Mutating a minibinder against MarA

The starting design is a 65-residue minibinder that lays its second and third helices against a mostly helical surface of its target, the multiple antibiotic resistance protein MarA of Shigella flexneri.

Target sequence: MSRRNTDAITIHSILDWIEDNLESPLSLEKVSERSGYSKWHLQRMFKKETGHSLGQYIRSRKMTEIAQKLKESNEPILYLAERYGFESQQTLTRTFKNYFDVPPHKYRMTNMQGESRFLHPLNHYNS

Starting binder sequence: SFEAFLDGITDEQLDELEERVDSLANAVTQAKPGSPERRAALRAYEAVDTVVTEKYREQKRRQAQ

Predicted starting complex, target first:
């Protein structure tokens, strides 16, 4: 079995774990510990197999899920920030605005869907 | 009326309210869980959060007309 095939199997396992843990403080350190790969090897392998840096992937997945939750409920943004492991609502607001070009309150209250910027789970892409 | 109050909020004031919401959220986060300070900060947060939310909702309604 080639290293590329082995790396792909490993990446699918990591993607599944990320999806199960988006509502927690995710870090490169936790993924490295879970996978058994060094941080350097993990980042290189993940980028090679998915086209995304691991940090960028996690951030994009969290932003996508938060955007959907903003439309689905009236949950205070403060609690979304805490649930997805952001240091503060201010950090979530800045990250969200940088990602979607609108603040979360405006996103929630408009017909803007942001779907062109959504990143769907890579492990669920063809299921 | 609340609607008249919302109508008077300028875009610049809305930006300032957004910053205030974030500041109040930080105060909630930093306060001890279950404390009177946290409950007071949360009430202030919710009040300003509601104004910002309702201003954006009012702007959406005006666009639909």
């Amino acid at each position: 079995m080639s290293r590329r095939n082995t790396d792909a199997i490993t990446i699918h396992s990591i993607l599944d774990w990320i999806e199960d843990n988006l509502e927690s403080p995710l870090s490169l350190e936790k993924v490295s510990e879970r996978s058994g790969y060094s941080k350097w090897h993990l980042q290189r392998m993940f980028k090679k197999e998915t086209g995304h840096s691991l940090g960028q992937y996690i951030r994009s997945r969290k932003m996508t899920e938060i955007a959907q939750k903003l439309k689905e409920s009236n949950e205070p943004i403060l609690y979304l920030a805490e649930r997805y492991g952001f240091e503060s609502q201010q950090t979530l607001t800045r990250t969200f605005k940088n990602y979607f070009d609108v603040p979360p309150h405006k996103y929630r209250m408009t017909n803007m869907q942001g779907e062109s910027r959504f990143l769907h789970p890579l492990n669920h892409y063809n299921s | 009326s609340f609607e008249a109050f919302l109508d008077g909020i300028t875009d610049e004031q809305l930006d300032e309210l957004e910053e205030r919401v974030d500041s109040l959220a930080n105060a909630v986060t930093q306060a001890k869980p279950g404390s009177p300070e946290r409950r007071a900060a949360l009430r202030a947060y919710e009040a300003v959060d509601t104004v910002v939310t309702e201003k954006y909702r009012e702007q959406k309604r005006r666009q639909a007309q």

From binder helix 2, Glu18 reaches MarA's Pro103 and His105, Asp22 meets its Gln89, Gln90 and Thr93, and Ala25 and Val28 rest on its Gln89 and Leu78, respectively. Helix 3 runs from the target's Leu78 and Gln89, past His105, to Met109 and Asn111.

All structures and binding outcomes here are predictions, with no experimental measurements behind them. Each mutant is compared with the parent, meaning the best design so far.

1. Problem: Binder Tyr45, on helix 3, lies against MarA's Leu78 and Gln89, hydrogen bonding to Gln89 and the Leu78 backbone. What does Tyr45 to Arg do? Solution: Predicted binding is much weaker, and the parent stays. The mutant has no reliable placement on MarA. A flexible, charged chain probably cannot reproduce the ring's combination of packing and hydrogen bonding.

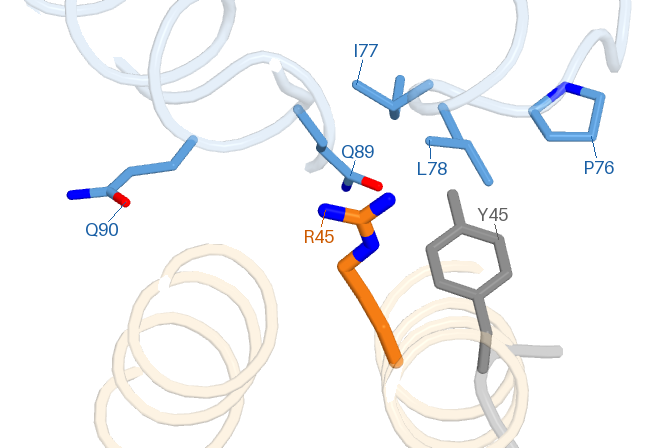
Tyr45 to Arg near MarA's Leu78 and Gln89, with the old side chain gray, the new one orange and target residues blue. Dashes in these pictures mark polar contacts in a single prediction; only those that persist from model to model count as bonds in the text.

2. Problem: Farther along helix 3, binder Tyr56 rests on the target's His105, Lys106 and Met109. How does Tyr56 to Leu fare? Solution: The mutation is expected to reduce affinity and is dropped. How this mutant would dock is uncertain. Leucine is hydrophobic too, so the site may depend on the particular shape of tyrosine.

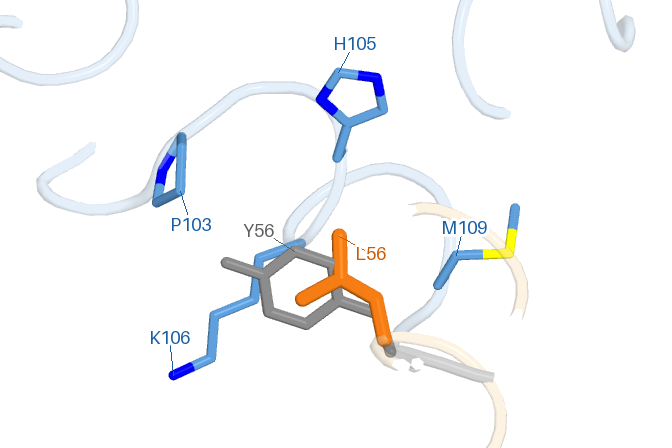
Tyr56 to Leu, overlaid on the parent's pose, with MarA's His105, Lys106 and Met109.

3. Problem: With the same binder ring against MarA's His105, Lys106 and Met109, what follows from Tyr56 to Glu? Solution: Predicted binding is weaker, so tyrosine remains. No convincing bound arrangement emerges. Glutamate could in principle pair with Lys106, but that possibility apparently does not make up for the lost ring.

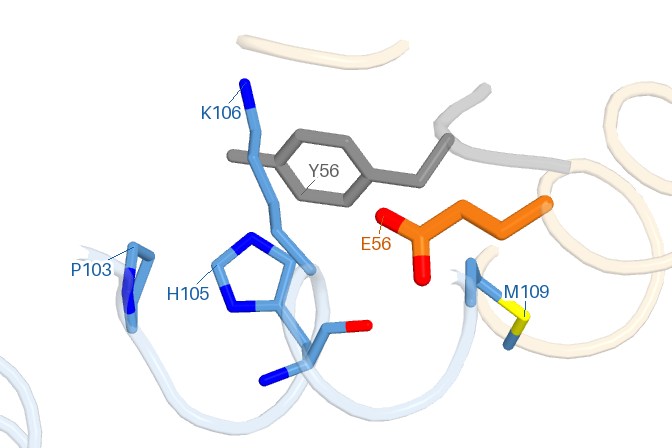
Tyr56 to Glu beside MarA's His105, Lys106 and Met109.

4. Problem: Binder Tyr45 both packs and hydrogen bonds at the target's Leu78 and Gln89. What is the effect of Tyr45 to Asp? Solution: It is expected to reduce affinity greatly and is discarded. The binder's position becomes uncertain. Aspartate is probably too short to make tyrosine's contacts, and the losses with both charges suggest that this site prefers a neutral ring.

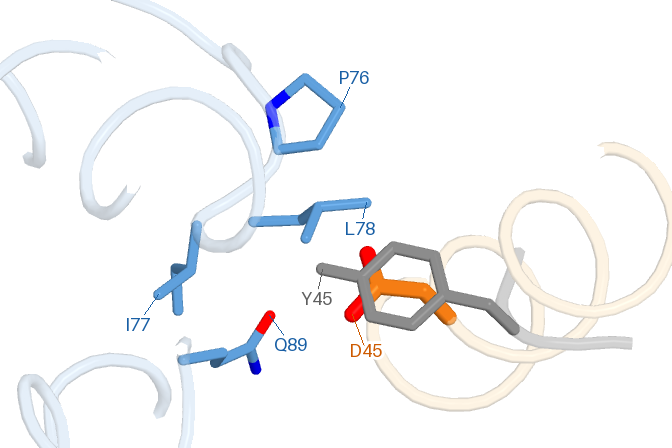
Tyr45 to Asp, overlaid on the parent's pose, with MarA's Leu78 and Gln89.

5. Problem: Binder Lys60, late in helix 3, hydrogen bonds to MarA's Asn111. What happens with Lys60 to Ala? Solution: Predicted binding is stronger, and this mutant becomes the parent. Ala60 sits against Thr110 in a target loop, while binder Asp22 gains packing against the target's Gln89. An exposed hydrogen bond from a flexible lysine may be worth little, whereas alanine favors a helix and can fit close to the loop.

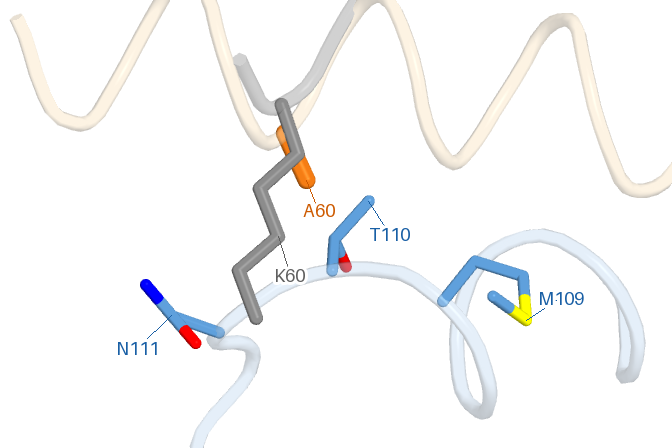
Lys60 to Ala with MarA's Met109, Thr110 and Asn111.

6. Problem: Gln63, near the binder's C terminus, has no lasting contact with MarA. How does Gln63 to Ala compare? Solution: Predicted binding is essentially unchanged, and the parent is retained. Alanine also stays clear of the target, which probably explains why the swap matters so little.

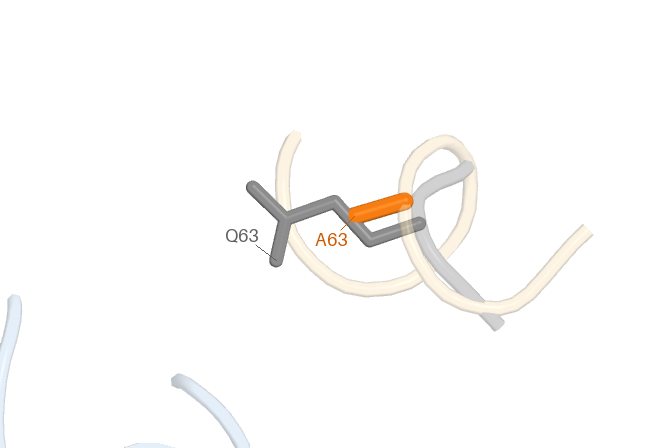
Gln63 to Ala, with no target residue near enough to draw.

7. Problem: Binder Asp49, in the middle of helix 3, hydrogen bonds to the target's His105. What comes of Asp49 to Met? Solution: Predicted binding is far weaker, so Asp49 stays. The mutant cannot be placed with confidence. Methionine has no carboxylate to offer the histidine, suggesting that this polar pairing helps locate the binder.

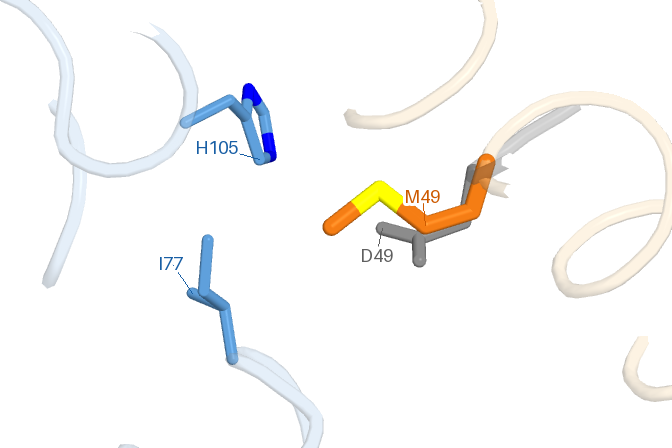
Asp49 to Met near MarA's Ile77 and His105.

8. Problem: On helix 2, binder Val21 only grazes MarA's Gln89 and His105. What does Val21 to Ser do? Solution: It is expected to enhance affinity and joins Ala60 in the parent. Ser21 hydrogen bonds to Gln89. Binder Glu18 and Ala25 gain packing against the target's His105 and Leu78, respectively, while binder Asp22 loses its packing against Gln89. A small hydroxyl side chain seems to suit these polar neighbors and may let the helix settle closer.

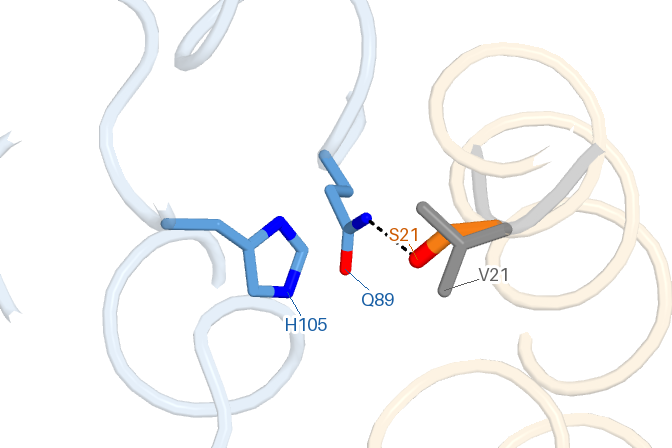
Val21 to Ser with MarA's Gln89 and His105.

9. Problem: Binder Tyr56 still covers the target's His105, Lys106 and Met109. What about Tyr56 to Ile? Solution: Predicted binding is much weaker, and the mutant is set aside. Isoleucine touches the same residues, but other contacts move. Binder Tyr45 and Asp49 now meet MarA's Pro76, and binder Glu46 hydrogen bonds to its Tyr79, while binder Glu18 loses hold of its Pro103 and His105. The shorter, branched side chain may tip the binder into a poorer fit.

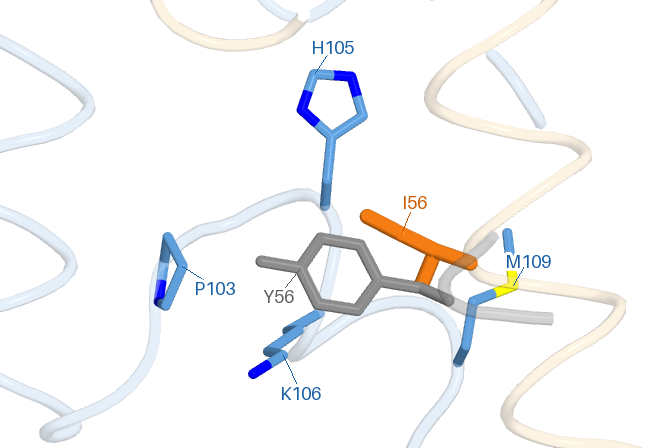
Tyr56 to Ile beside MarA's Pro103, His105, Lys106 and Met109.

10. Problem: Binder Arg57, on helix 3, leans on MarA's Met109. How does Arg57 to Phe fare? Solution: This mutation is expected to reduce affinity, so arginine is kept. Phenylalanine also lies against Met109, ordinarily a good partner for an aromatic ring, and the contacts do not explain the loss.

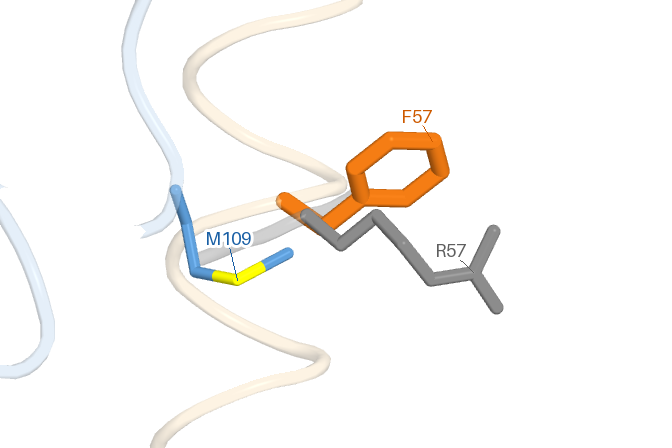
Arg57 to Phe next to MarA's Met109.

11. Problem: Binder Val52, on helix 3, touches the target's His105. What is the effect of Val52 to Ile? Solution: Predicted binding is stronger, and Ile52 is carried forward with Ser21 and Ala60. The partner is still His105. Isoleucine keeps valine's branched, nonpolar character, and its extra carbon probably fills the space beside the histidine ring more completely.

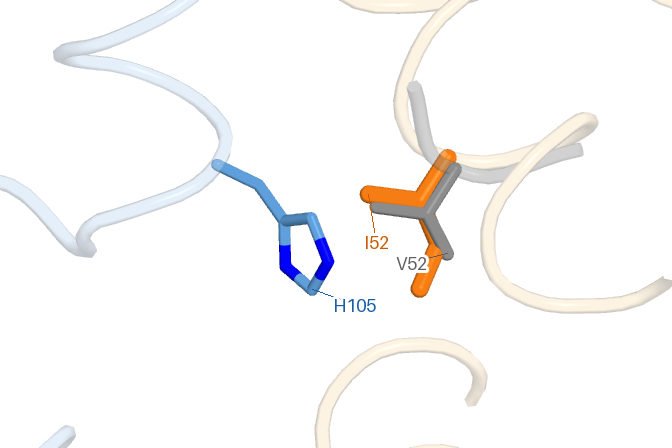
Val52 to Ile next to MarA's His105.

12. Problem: Binder Leu42, early in helix 3, brushes MarA's Leu78 and Tyr79. What follows from Leu42 to Tyr? Solution: Expected affinity is about the same, and leucine remains. Tyrosine only skims the target's Pro76 and Leu78, so it appears to trade one marginal contact surface for another.

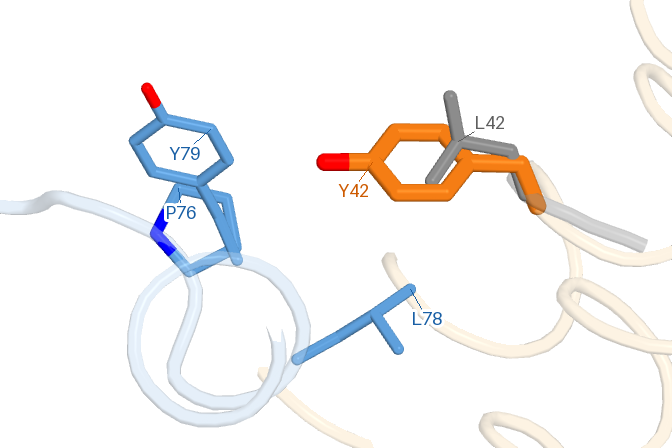
Leu42 to Tyr near MarA's Pro76, Leu78 and Tyr79.

13. Problem: The parent's Tyr56 lies across MarA's His105, Lys106 and Met109. What happens with Tyr56 to Trp? Solution: Predicted binding is weaker, and the parent stands. Tryptophan keeps those partners, but binder Glu18 slips off the target's Pro103. The larger ring may nudge the binder out of position. With leucine, glutamate and isoleucine also disfavored, the site seems to select for tyrosine's size and shape.

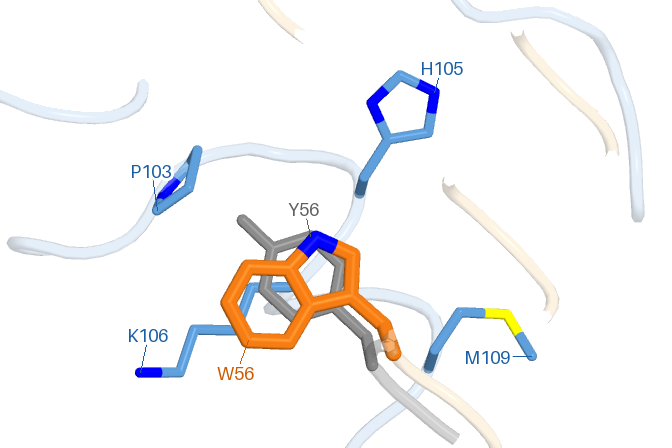
Tyr56 to Trp with MarA's Pro103, His105, Lys106 and Met109.

14. Problem: Binder Val28, on helix 2, sits against the target's Leu78. How does Val28 to Phe compare? Solution: There is no clear change in predicted binding, so valine stays. Phenylalanine meets the same leucine and finds no new partner, suggesting that valine already supplies the useful hydrophobic contact.

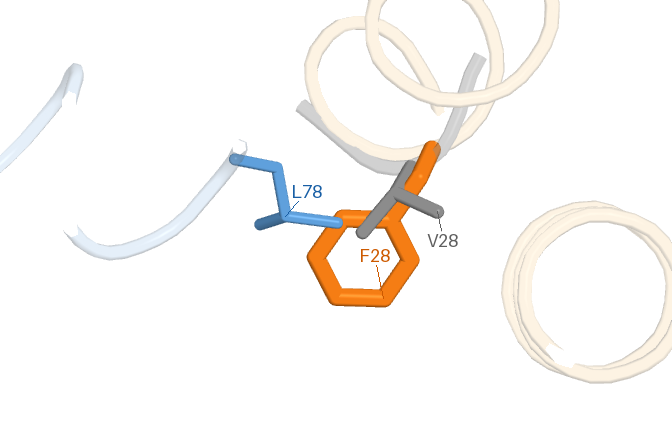
Val28 to Phe beside MarA's Leu78.

15. Problem: Binder Leu42 makes only glancing contact with MarA's Leu78 and Tyr79. What does Leu42 to Phe do? Solution: Predicted binding stays about level, and the mutation is not adopted. The new ring does pack against Tyr79. As with tyrosine here, the position may be too peripheral for a ring to add much.

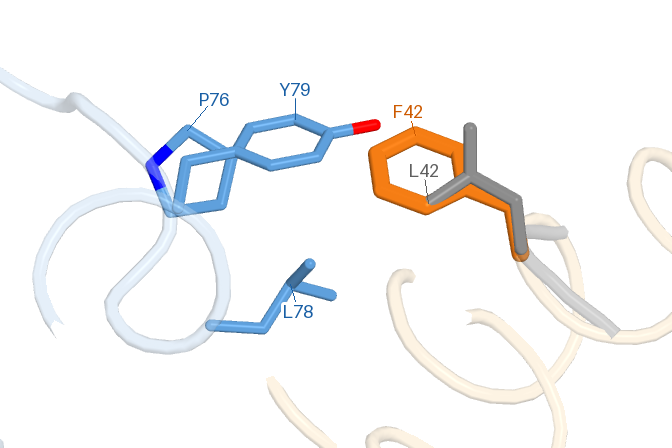
Leu42 to Phe near MarA's Pro76, Leu78 and Tyr79.

16. Problem: Binder Glu18, on helix 2, lies along the target's Pro103 and His105 and hydrogen bonds to the histidine. What comes of Glu18 to Leu? Solution: It is expected to reduce affinity and is left behind. Leucine still touches His105 but loses both the hydrogen bond and the Pro103 contact. Glutamate's reach and polar tip probably both contribute.

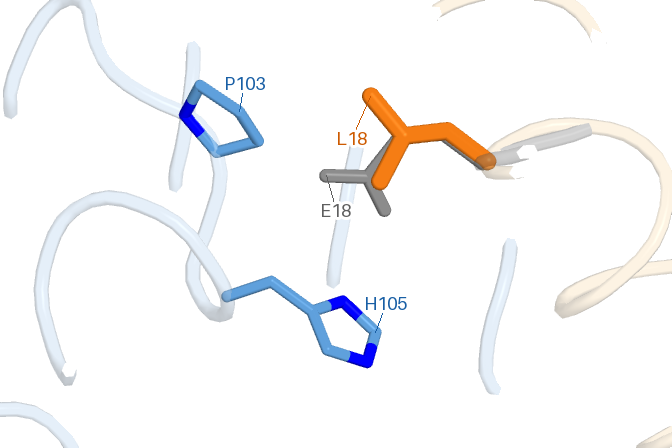
Glu18 to Leu with MarA's Pro103 and His105.

17. Problem: The parent's Ile52 rests against MarA's His105. How does Ile52 to His fare? Solution: Predicted binding is far weaker, so isoleucine is retained. The new histidine still touches His105, so the contacts alone do not account for the drop. A flat, polar ring may be costly to bury in a space that accepts valine and prefers isoleucine.

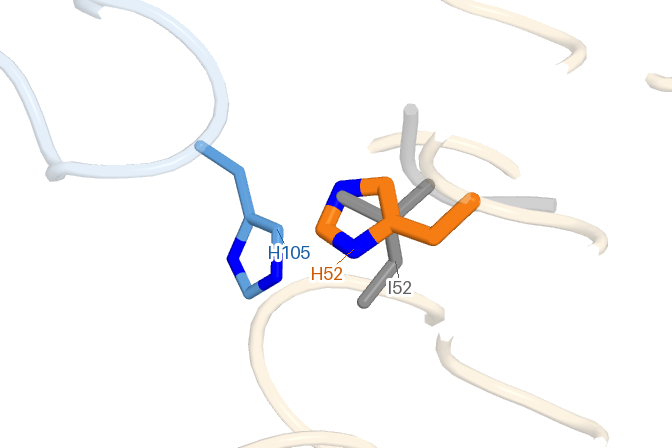
Ile52 to His beside MarA's His105.

18. Problem: In the parent, Asp22 on helix 2 hydrogen bonds to the target's Gln89 and lies against its Gln90. What is the effect of Asp22 to Glu? Solution: Expected affinity hardly moves, and aspartate stays. Glutamate keeps the Gln90 contact without the Gln89 hydrogen bond, and binder Glu18 loses touch with MarA's Pro103. The hydrogen bond may be dispensable because binder Ser21 and Tyr45 also engage Gln89.

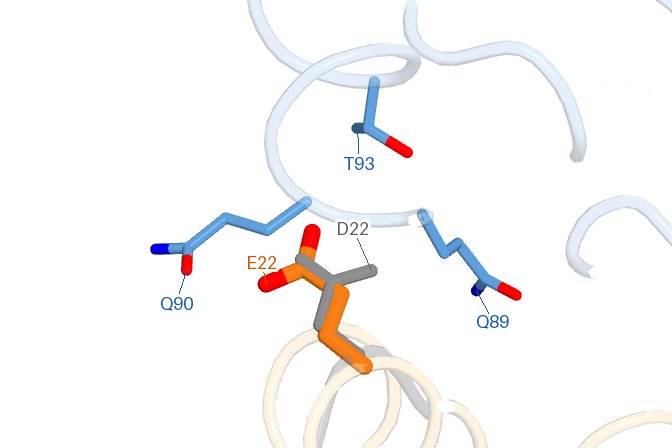
Asp22 to Glu near MarA's Gln89, Gln90 and Thr93.

The best design overall combines Lys60 to Ala, Val21 to Ser and Val52 to Ile, and its predicted binding is much stronger than that of the starting design. Its interface is modelled with confidence.

Final binder sequence: SFEAFLDGITDEQLDELEERSDSLANAVTQAKPGSPERRAALRAYEAVDTVITEKYREQARRQAQ

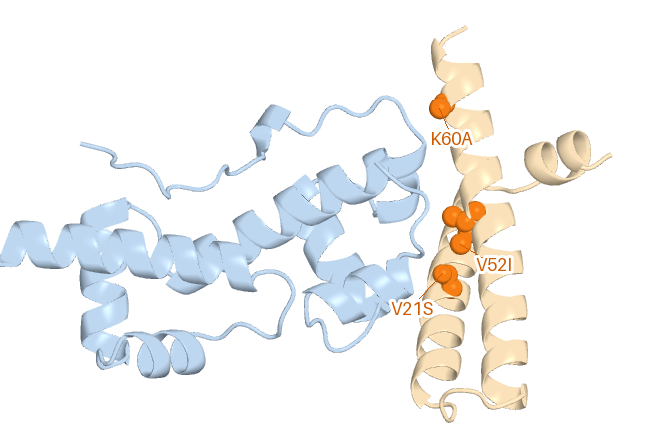
The whole final complex, with MarA pale blue, the binder pale orange and the changed side chains Ser21, Ile52 and Ala60 as orange spheres.

The predictions favor a binder with two tyrosines on helix 3: Tyr45 for packing and hydrogen bonding at MarA's Leu78 and Gln89, and Tyr56 for covering its His105, Lys106 and Met109. Around the target's His105, they favor acidic hydrogen bond partners at binder positions 18 and 49, together with a branched, nonpolar side chain at 52, where isoleucine does best of those tried. Small residues are preferred at two other binder positions, serine at 21 to hydrogen bond with MarA's Gln89 and alanine at 60 to sit against its Thr110.

The same predictions argue against charged replacements for binder Tyr45, smaller or bulkier ones for Tyr56, hydrophobic ones for Glu18, Asp49 or Arg57, and histidine at 52. Aromatic rings at binder positions 28 and 42, a longer acid at 22 and alanine at 63 are tolerated but bring no expected gain in affinity.